# Designing a minibinder against a PDZ domain

The target is a PDZ domain-containing protein from Deuterostomia, and the sequence shown may be just one domain of it. The binding site spans helices, strands and nearby loops. The binder is a helical miniprotein of 86 residues.

Target sequence: MDSFKVVLEGPAPWGFRLQGGKDFNVPLSISRLTPGGKAAQAGVSVGDWVLSIDGENAGGLTHIEAQNKIRACGERLSLGLSRAQPPQSKPQKLH

Starting binder: SEAMREAARRLVREVLEFAAKVEDEEDKRKFLERVIKYMRVVMDPNSSEEERMDALMEANLLNNLAVEYYEKNGKLSIEAVEELFQ

The two are predicted to dock like this:
């Protein structure tokens, strides 16, 4: 199981950007990381699917609802994440 | 995609409705220019679907936060709104 949880200590900024959401019919995921930011230091990767925010299922949230939930956190942000393990031998990017 | 087109149409409607409420013309202009910057990416035939979706999501977030900011403060500062993106 690739599901895992990270806890980020506040205050914001958390060091990541989101993409996706119910209103776009695309899973909520991490689209960017600030190099050296809190999320990057906690082991978050671009492409991680966001399964929960502060223990609440994120699968039904619109993009804005997810952003608002994250912004409402003050001292602590808990993310439930899932990371697909790439198929063996599949190229991951170009230089 | 169809969902992206619907989201874009909804966003344009909401942006215009909000902009009509902004009394300061310079603040209104700054807001609209920033939305237009994102919408250029959305409308550009050379943009990838990922780039279009990212731009549309950021414009939608900008509008949502701008509305919230205006309701709370009675004025609009695009600079302050953009600090909330992270």
């Amino acid at each position: 199981m690739d599901s895992f949880k990270v806890v980020l200590e506040g205050p914001a900024p958390w060091g990541f950007r989101l993409q996706g959401g119910k209103d776009f019919n695309v899973p909520l995921s991490i689209s960017r990381l600030t190099p050296g930011g809190k999320a990057a230091q906690a082991g978050v990767s671009v492409g991680d699917w966001v399964l929960s925010i502060d223990g609440e299922n994120a699968g039904g949230l619109t993009h804005i609802e997810a952003q608002n939930k994250i912004r409402a956190c003050g001292e602590r942000l808990s993310l439930g994440l899932s990371r697909a393990q790439p198929p063996q031998s599949k190229p991951q990017k170009l230089h | 995609s169809e969902a992206m087109r619907e989201a874009a149409r909804r966003l344009v409607r909401e942006v215009l409705e909000f902009a009509a409420k902004v009394e300061d013309e310079e603040d209104k202009r700054k807001f609209l220019e920033r939305v237009i910057k994102y919408m250029r990416v959305v409308m550009d035939p050379n943009s990838s679907e990922e780039e279009r979706m990212d731009a549309l999501m950021e414009a939608n977030l900008l509008n949502n936060l701008a509305v919230e900011y205006y309701e709370k403060n009675g004025k609009l500062s695009i600079e302050a709104v953009e600090e909330l993106f992270q």

The target's site includes Arg17, Gln19 and Arg32 on strands, Gly20 and Val26 in loops, and Asp23, Phe24, His63, Ile64, Gln67, Asn68 and Arg71 in helices. All structures and binding changes here are computed, and none is measured in a laboratory. Each variant is compared with the parent, the best design up to that point, and mutations are always in the binder.

1. What happens when Ala7, in helix 1, changes to Lys? Predicted binding is improved. Alanine only rests against the target's Phe24, while lysine keeps that contact and hydrogen-bonds to the backbone of Asp23. Its long stem and polar tip seem to suit both neighbors. This variant becomes the parent.

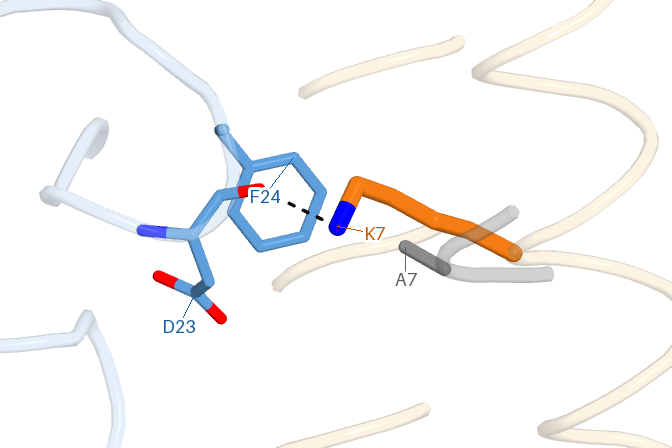
Ala7 to Lys near the target's Asp23 and Phe24, with the old side chain gray, the new one orange and target residues blue. These views use one predicted model apiece and draw its polar contacts as dashes; the text follows the consensus of the predictions, so the two can differ.

2. What does Met57 to Gln do in helix 3? It is predicted to stabilize the complex greatly. Like methionine, glutamine lies against the target's Gln19, Gly20, Phe24 and His63, but its amide adds hydrogen bonds to His63 and the Gly20 backbone, probably satisfying polar groups that methionine only covers. The binder's Met53 also gains contact with Gln19 and Gly20, and its Gln86 with Pro13. Gln57 is carried forward.

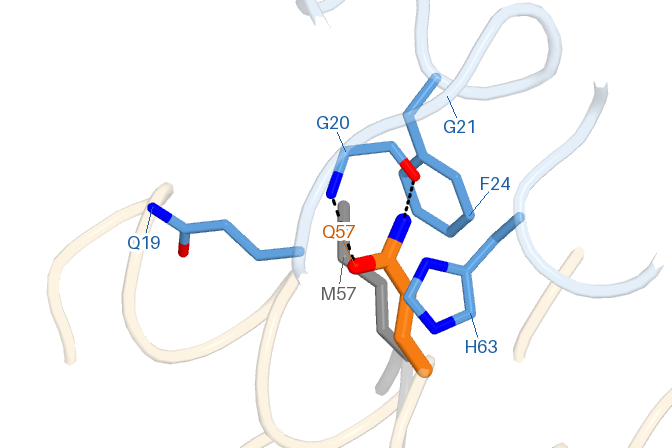
Met57 to Gln, with the target's Gln19, Gly20, Phe24 and His63.

3. How does Phe85 to Asp fare in helix 4? The mutation is computed to be highly unfavorable. Phenylalanine leans on the target's Arg17, whereas with aspartate the binder cannot be placed reliably. An opposite charge seems a poor substitute for a ring against this arginine. Phe85 stays.

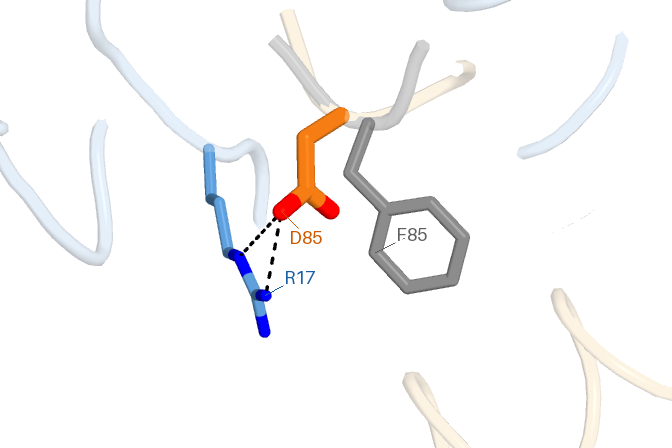
Phe85 to Asp beside the target's Arg17.

4. What follows from Glu68 to Ala in helix 3? Predicted binding is sharply reduced. Glutamate forms a salt bridge with the target's Arg71, which alanine has neither the reach nor the charge to make. Farther away, the binder's Met53 loses contact with Gly20 and its Gln57 loses the hydrogen bond to His63, suggesting that the bridge helps seat the whole helix. The parent is retained.

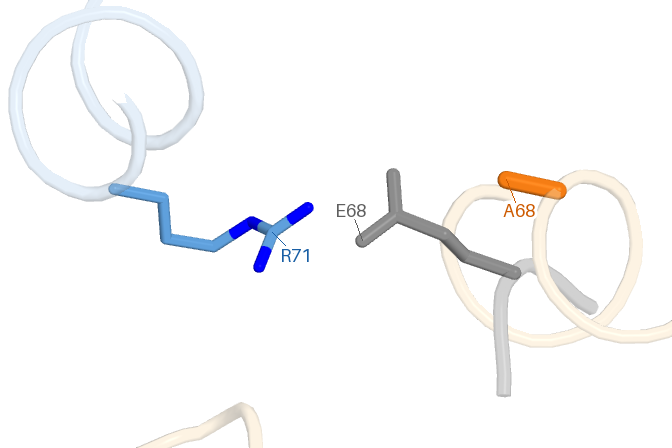
Glu68 to Ala, with the target's Arg71.

5. What is the effect of Asp54 to Glu, also in helix 3? It is expected to hurt. Both acids form a salt bridge with the target's Arg32, so the contacts do not explain the difference, though the longer chain may cost more to hold still. Asp54 remains.

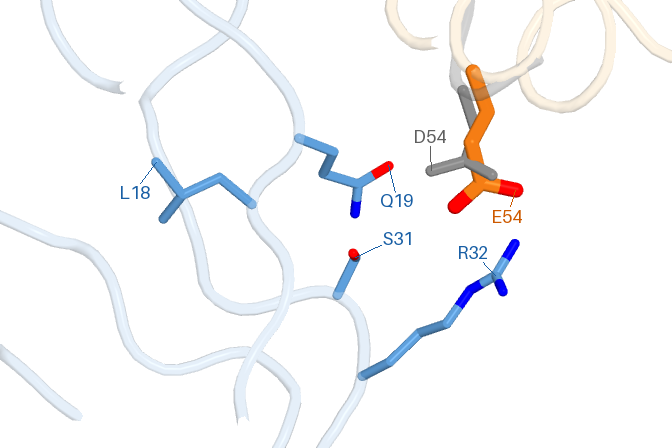
Asp54 to Glu near the target's Gln19, Ser31 and Arg32.

6. How does the complex respond to Asn64 to His in helix 3? This mutation is expected to enhance affinity. Both side chains touch the target's Ile64, and histidine also hydrogen-bonds to the target's Asn68. Its ring plausibly offers a flat face to the former and a nitrogen to the latter. His64 joins the parent.

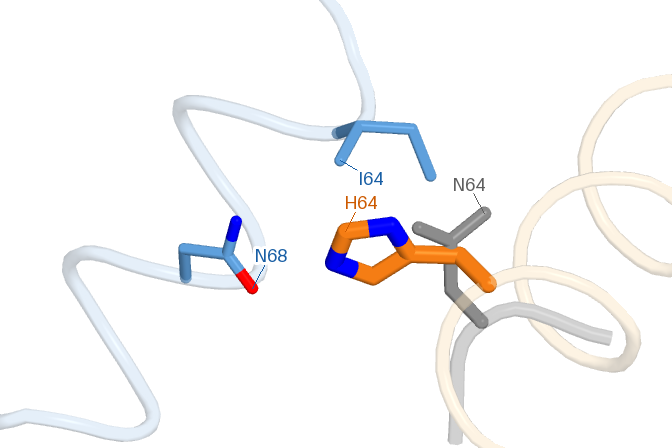
Asn64 to His, with the target's Ile64 and Asn68.

7. What if Gln57 to Leu and Leu65 to Tyr are made together in helix 3? The pair is predicted to destabilize the complex severely. Leucine touches the target's Gln19, Phe24 and His63 but cannot make glutamine's hydrogen bond to Gly20. Tyr65 keeps the old contact with Arg71 and hydrogen-bonds to Asn68, while the binder's His64 loses its own bond to that residue. The binder's Leu61 also leaves Ile64, and its Leu84 meets Arg71. Neither mutation can be blamed alone, and both are dropped.

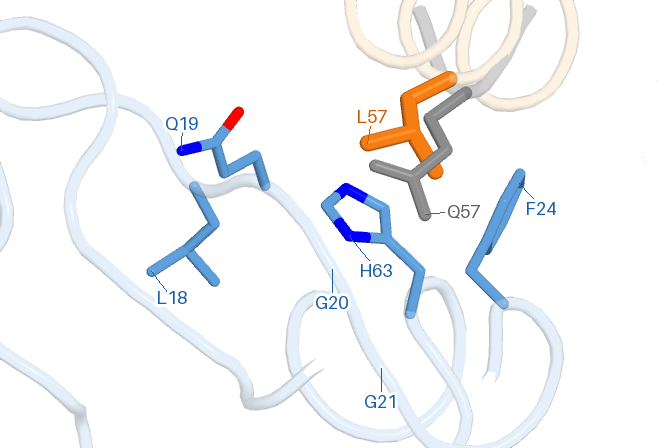
Gln57 to Leu, with the target's Gln19, Gly20, Phe24 and His63.

8. What comes of Glu50 to Ala in helix 3? It is computed to be unfavorable. Glutamate lies against the target's Gln19 and hydrogen-bonds to it, while alanine makes no lasting contact. That polar pairing appears to contribute, and Glu50 is kept.

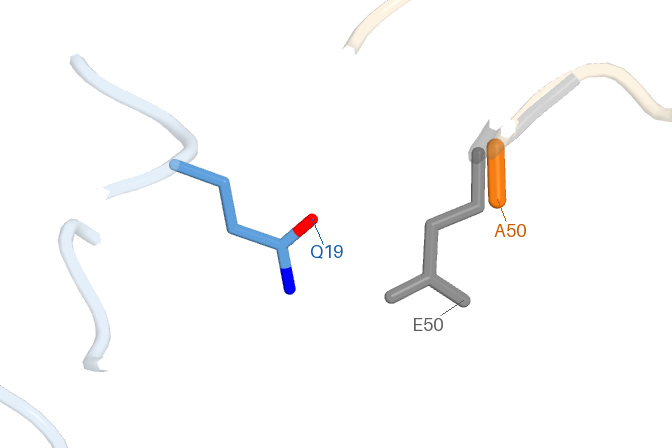
Glu50 to Ala beside the target's Gln19.

9. What about Leu65 to Ala on its own? It is expected to reduce affinity substantially. Leucine nestles against the target's Arg71, and alanine falls short. The binder also loses the contacts of Leu61 with Ile64, His64 with Asn68, and Phe85 with Arg17, so leucine's nonpolar bulk may brace much of the interface. Leu65 stays.

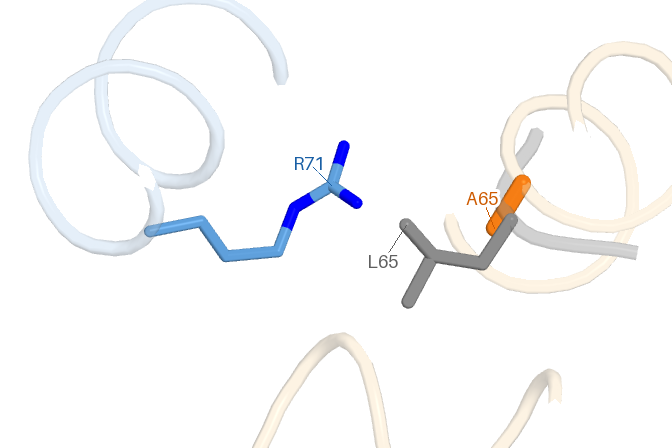
Leu65 to Ala, with the target's Arg71.

10. What does Gln86 to Glu do at the binder's C-terminus? Predicted binding is essentially unchanged. Glutamine only grazes the target's Trp14, Phe16 and Arg17. Glutamate hydrogen-bonds to Thr34 and, backbone to backbone, to Trp14. Such bonds at a chain end may merely replace bonds to water. The parent keeps Gln86.

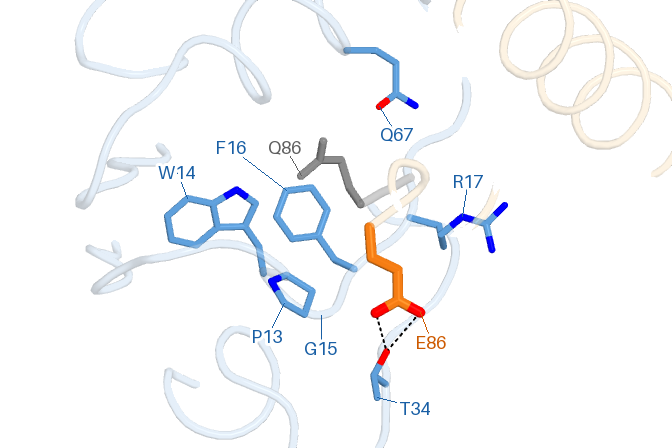
Gln86 to Glu near the target's Trp14, Phe16, Arg17 and Thr34.

11. How does Met53 to Phe fare in helix 3? It is expected to hurt considerably. Both residues touch the target's Gln19, Gly20, Phe24 and Val26, but with phenylalanine the binder's Glu50, Leu56 and Gln57 lose their packing against Gln19, Phe24 and Gly20, respectively. The rigid ring may push its neighbors off the surface. Met53 is retained.

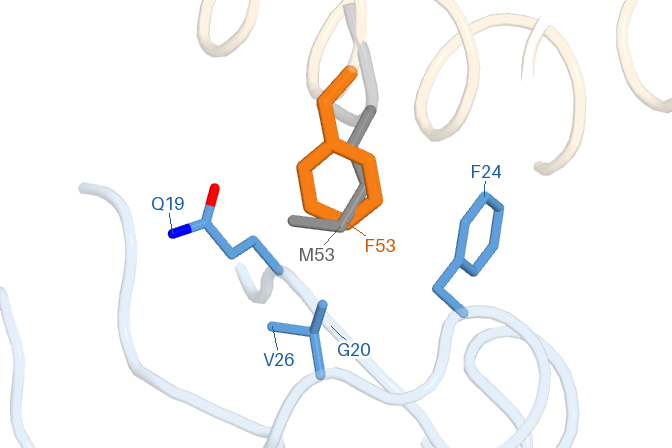
Met53 to Phe among the target's Gln19, Gly20, Phe24 and Val26.

12. What happens with Phe85 to Trp? Predicted binding is reduced. Tryptophan still rests on the target's Arg17, and the binder even gains contacts, Asn60 with Ile64 and a hydrogen bond from Gln86 to Gln67. These do not account for the decline, although the larger ring may fit less comfortably. The variant is set aside.

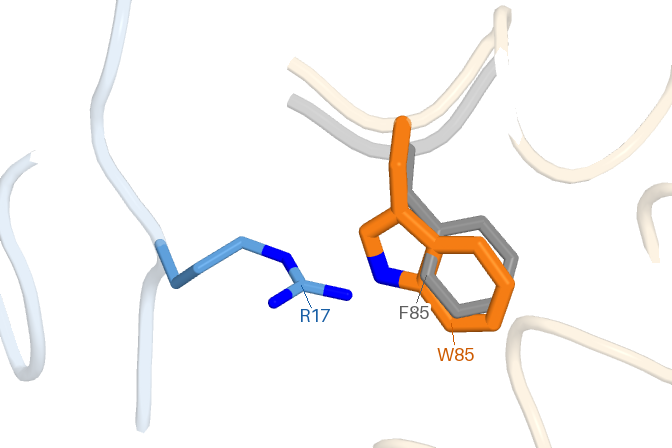
Phe85 to Trp, with the target's Arg17.

13. What is the result of Gln57 to Arg? It is computed to be strongly unfavorable. Glutamine hydrogen-bonds to the target's Gly20 backbone and fits against Phe24 and His63, whereas arginine yields no dependable model of the complex. A long, charged side chain probably cannot be housed here. Gln57 remains.

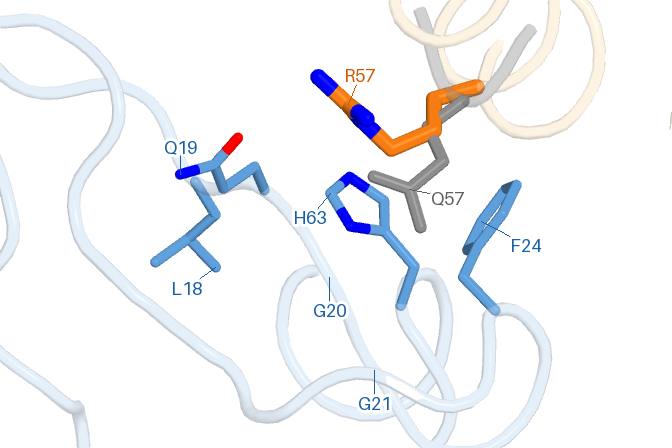
Gln57 to Arg near the target's Gln19, Gly20, Phe24 and His63.

14. What does Met53 to Lys do? Predicted binding is greatly reduced. Of methionine's partners on the target, lysine keeps only Phe24, and the binder's Glu50 and Gln57 lose packing against Gln19 and Gly20. Lysine is similarly flexible, but its charged tip likely prefers water to this patch. The parent stands.

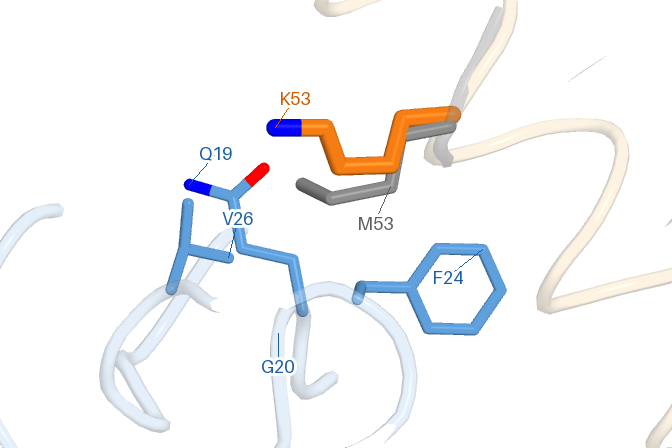
Met53 to Lys, with the target's Gln19, Gly20, Phe24 and Val26.

15. What follows when Ala20 to Arg in helix 1 is combined with Ile78 to Met in helix 4? Together they are expected to help. Neither position holds a steady contact with the target before or after, though the binder's Asn60 now touches Ile64. The effect may be indirect, through the binder's own fold, and cannot be assigned to either mutation. Both enter the parent.

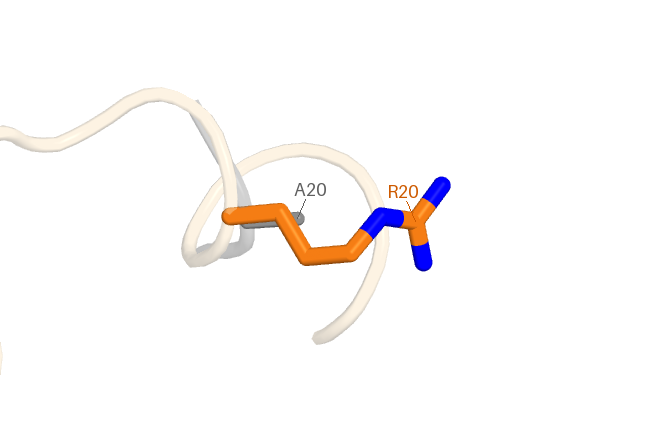
Ala20 to Arg, with no target residue close enough to be drawn.

16. How does the complex respond to Phe85 to Gln? The mutation is predicted to destabilize it. Phe85 lies against the target's Arg17 and hydrogen-bonds to it through the backbone, while glutamine hardly reaches it. The binder's Glu58 also loses its salt bridge with Arg32. Taken with aspartate and tryptophan, this suggests that both a ring and its size matter. Phe85 is kept.

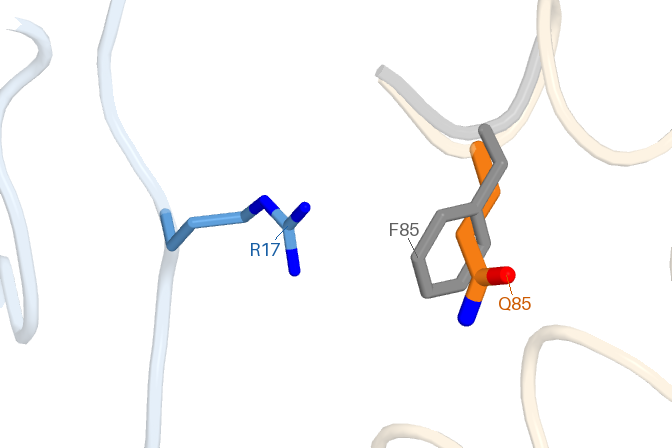
Phe85 to Gln beside the target's Arg17.

17. What is the effect of Met53 to Gln? It is expected to reduce affinity markedly. Glutamine holds on to the target's Phe24 but gives up Gln19, Gly20 and Val26. The binder's Gln57 loses its hydrogen bond to His63, and its Asn60 leaves Ile64. Since phenylalanine and lysine also fare poorly, this position seems to need both flexibility and nonpolar character. Met53 stays.

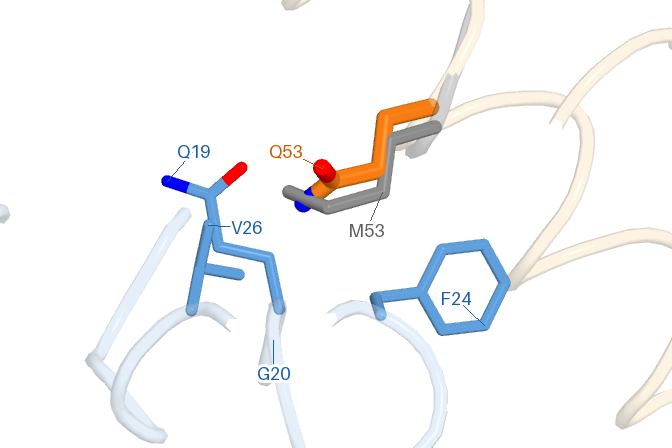
Met53 to Gln, with the target's Gln19, Gly20, Phe24 and Val26.

The best design is variant 15, which carries Ala7 to Lys, Ala20 to Arg, Met57 to Gln, Asn64 to His and Ile78 to Met. Its interface is modelled with confidence, and its predicted binding is greatly improved over the start.

Final binder: SEAMREKARRLVREVLEFARKVEDEEDKRKFLERVIKYMRVVMDPNSSEEERMDALQEANLLNHLAVEYYEKNGKLSMEAVEELFQ

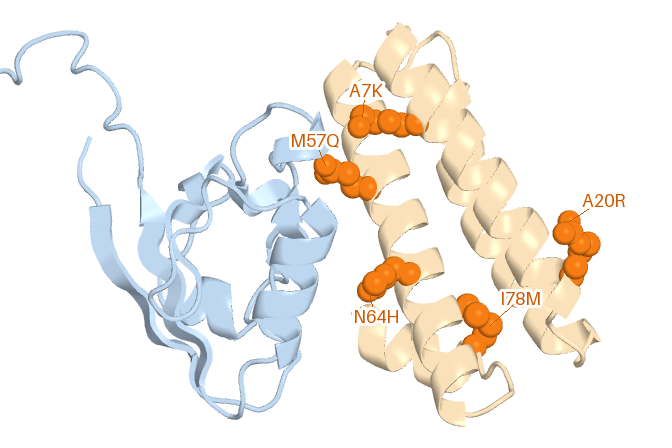
The final complex, with the target pale blue, the binder pale orange and side chains that differ from the start as orange spheres.

Against this target, the predictions favor an interface carried by the binder's helix 3, with support from helices 1 and 4. Near the target's Gly20 and Phe24, they favor a flexible, nonpolar methionine at binder position 53 beside a hydrogen-bonding glutamine at 57. Lys7, Glu50 and His64 supply polar partners for the target's Asp23 backbone, Gln19 and Asn68. The target's arginines are best met with both acids and nonpolar surfaces: Glu68 and Leu65 for Arg71, Glu58 and Phe85 for Arg17, and Asp54 and Glu58 for Arg32, although Glu58 itself is untested.

The predictions argue against trimming binder positions 50, 65 or 68 to alanine, lengthening the acid at 54, or putting arginine at 57. They also disfavor a rigid or polar residue at 53 and a polar residue or larger ring at 85. Extra hydrogen bonds from the binder's C-terminal residue bring no predicted gain.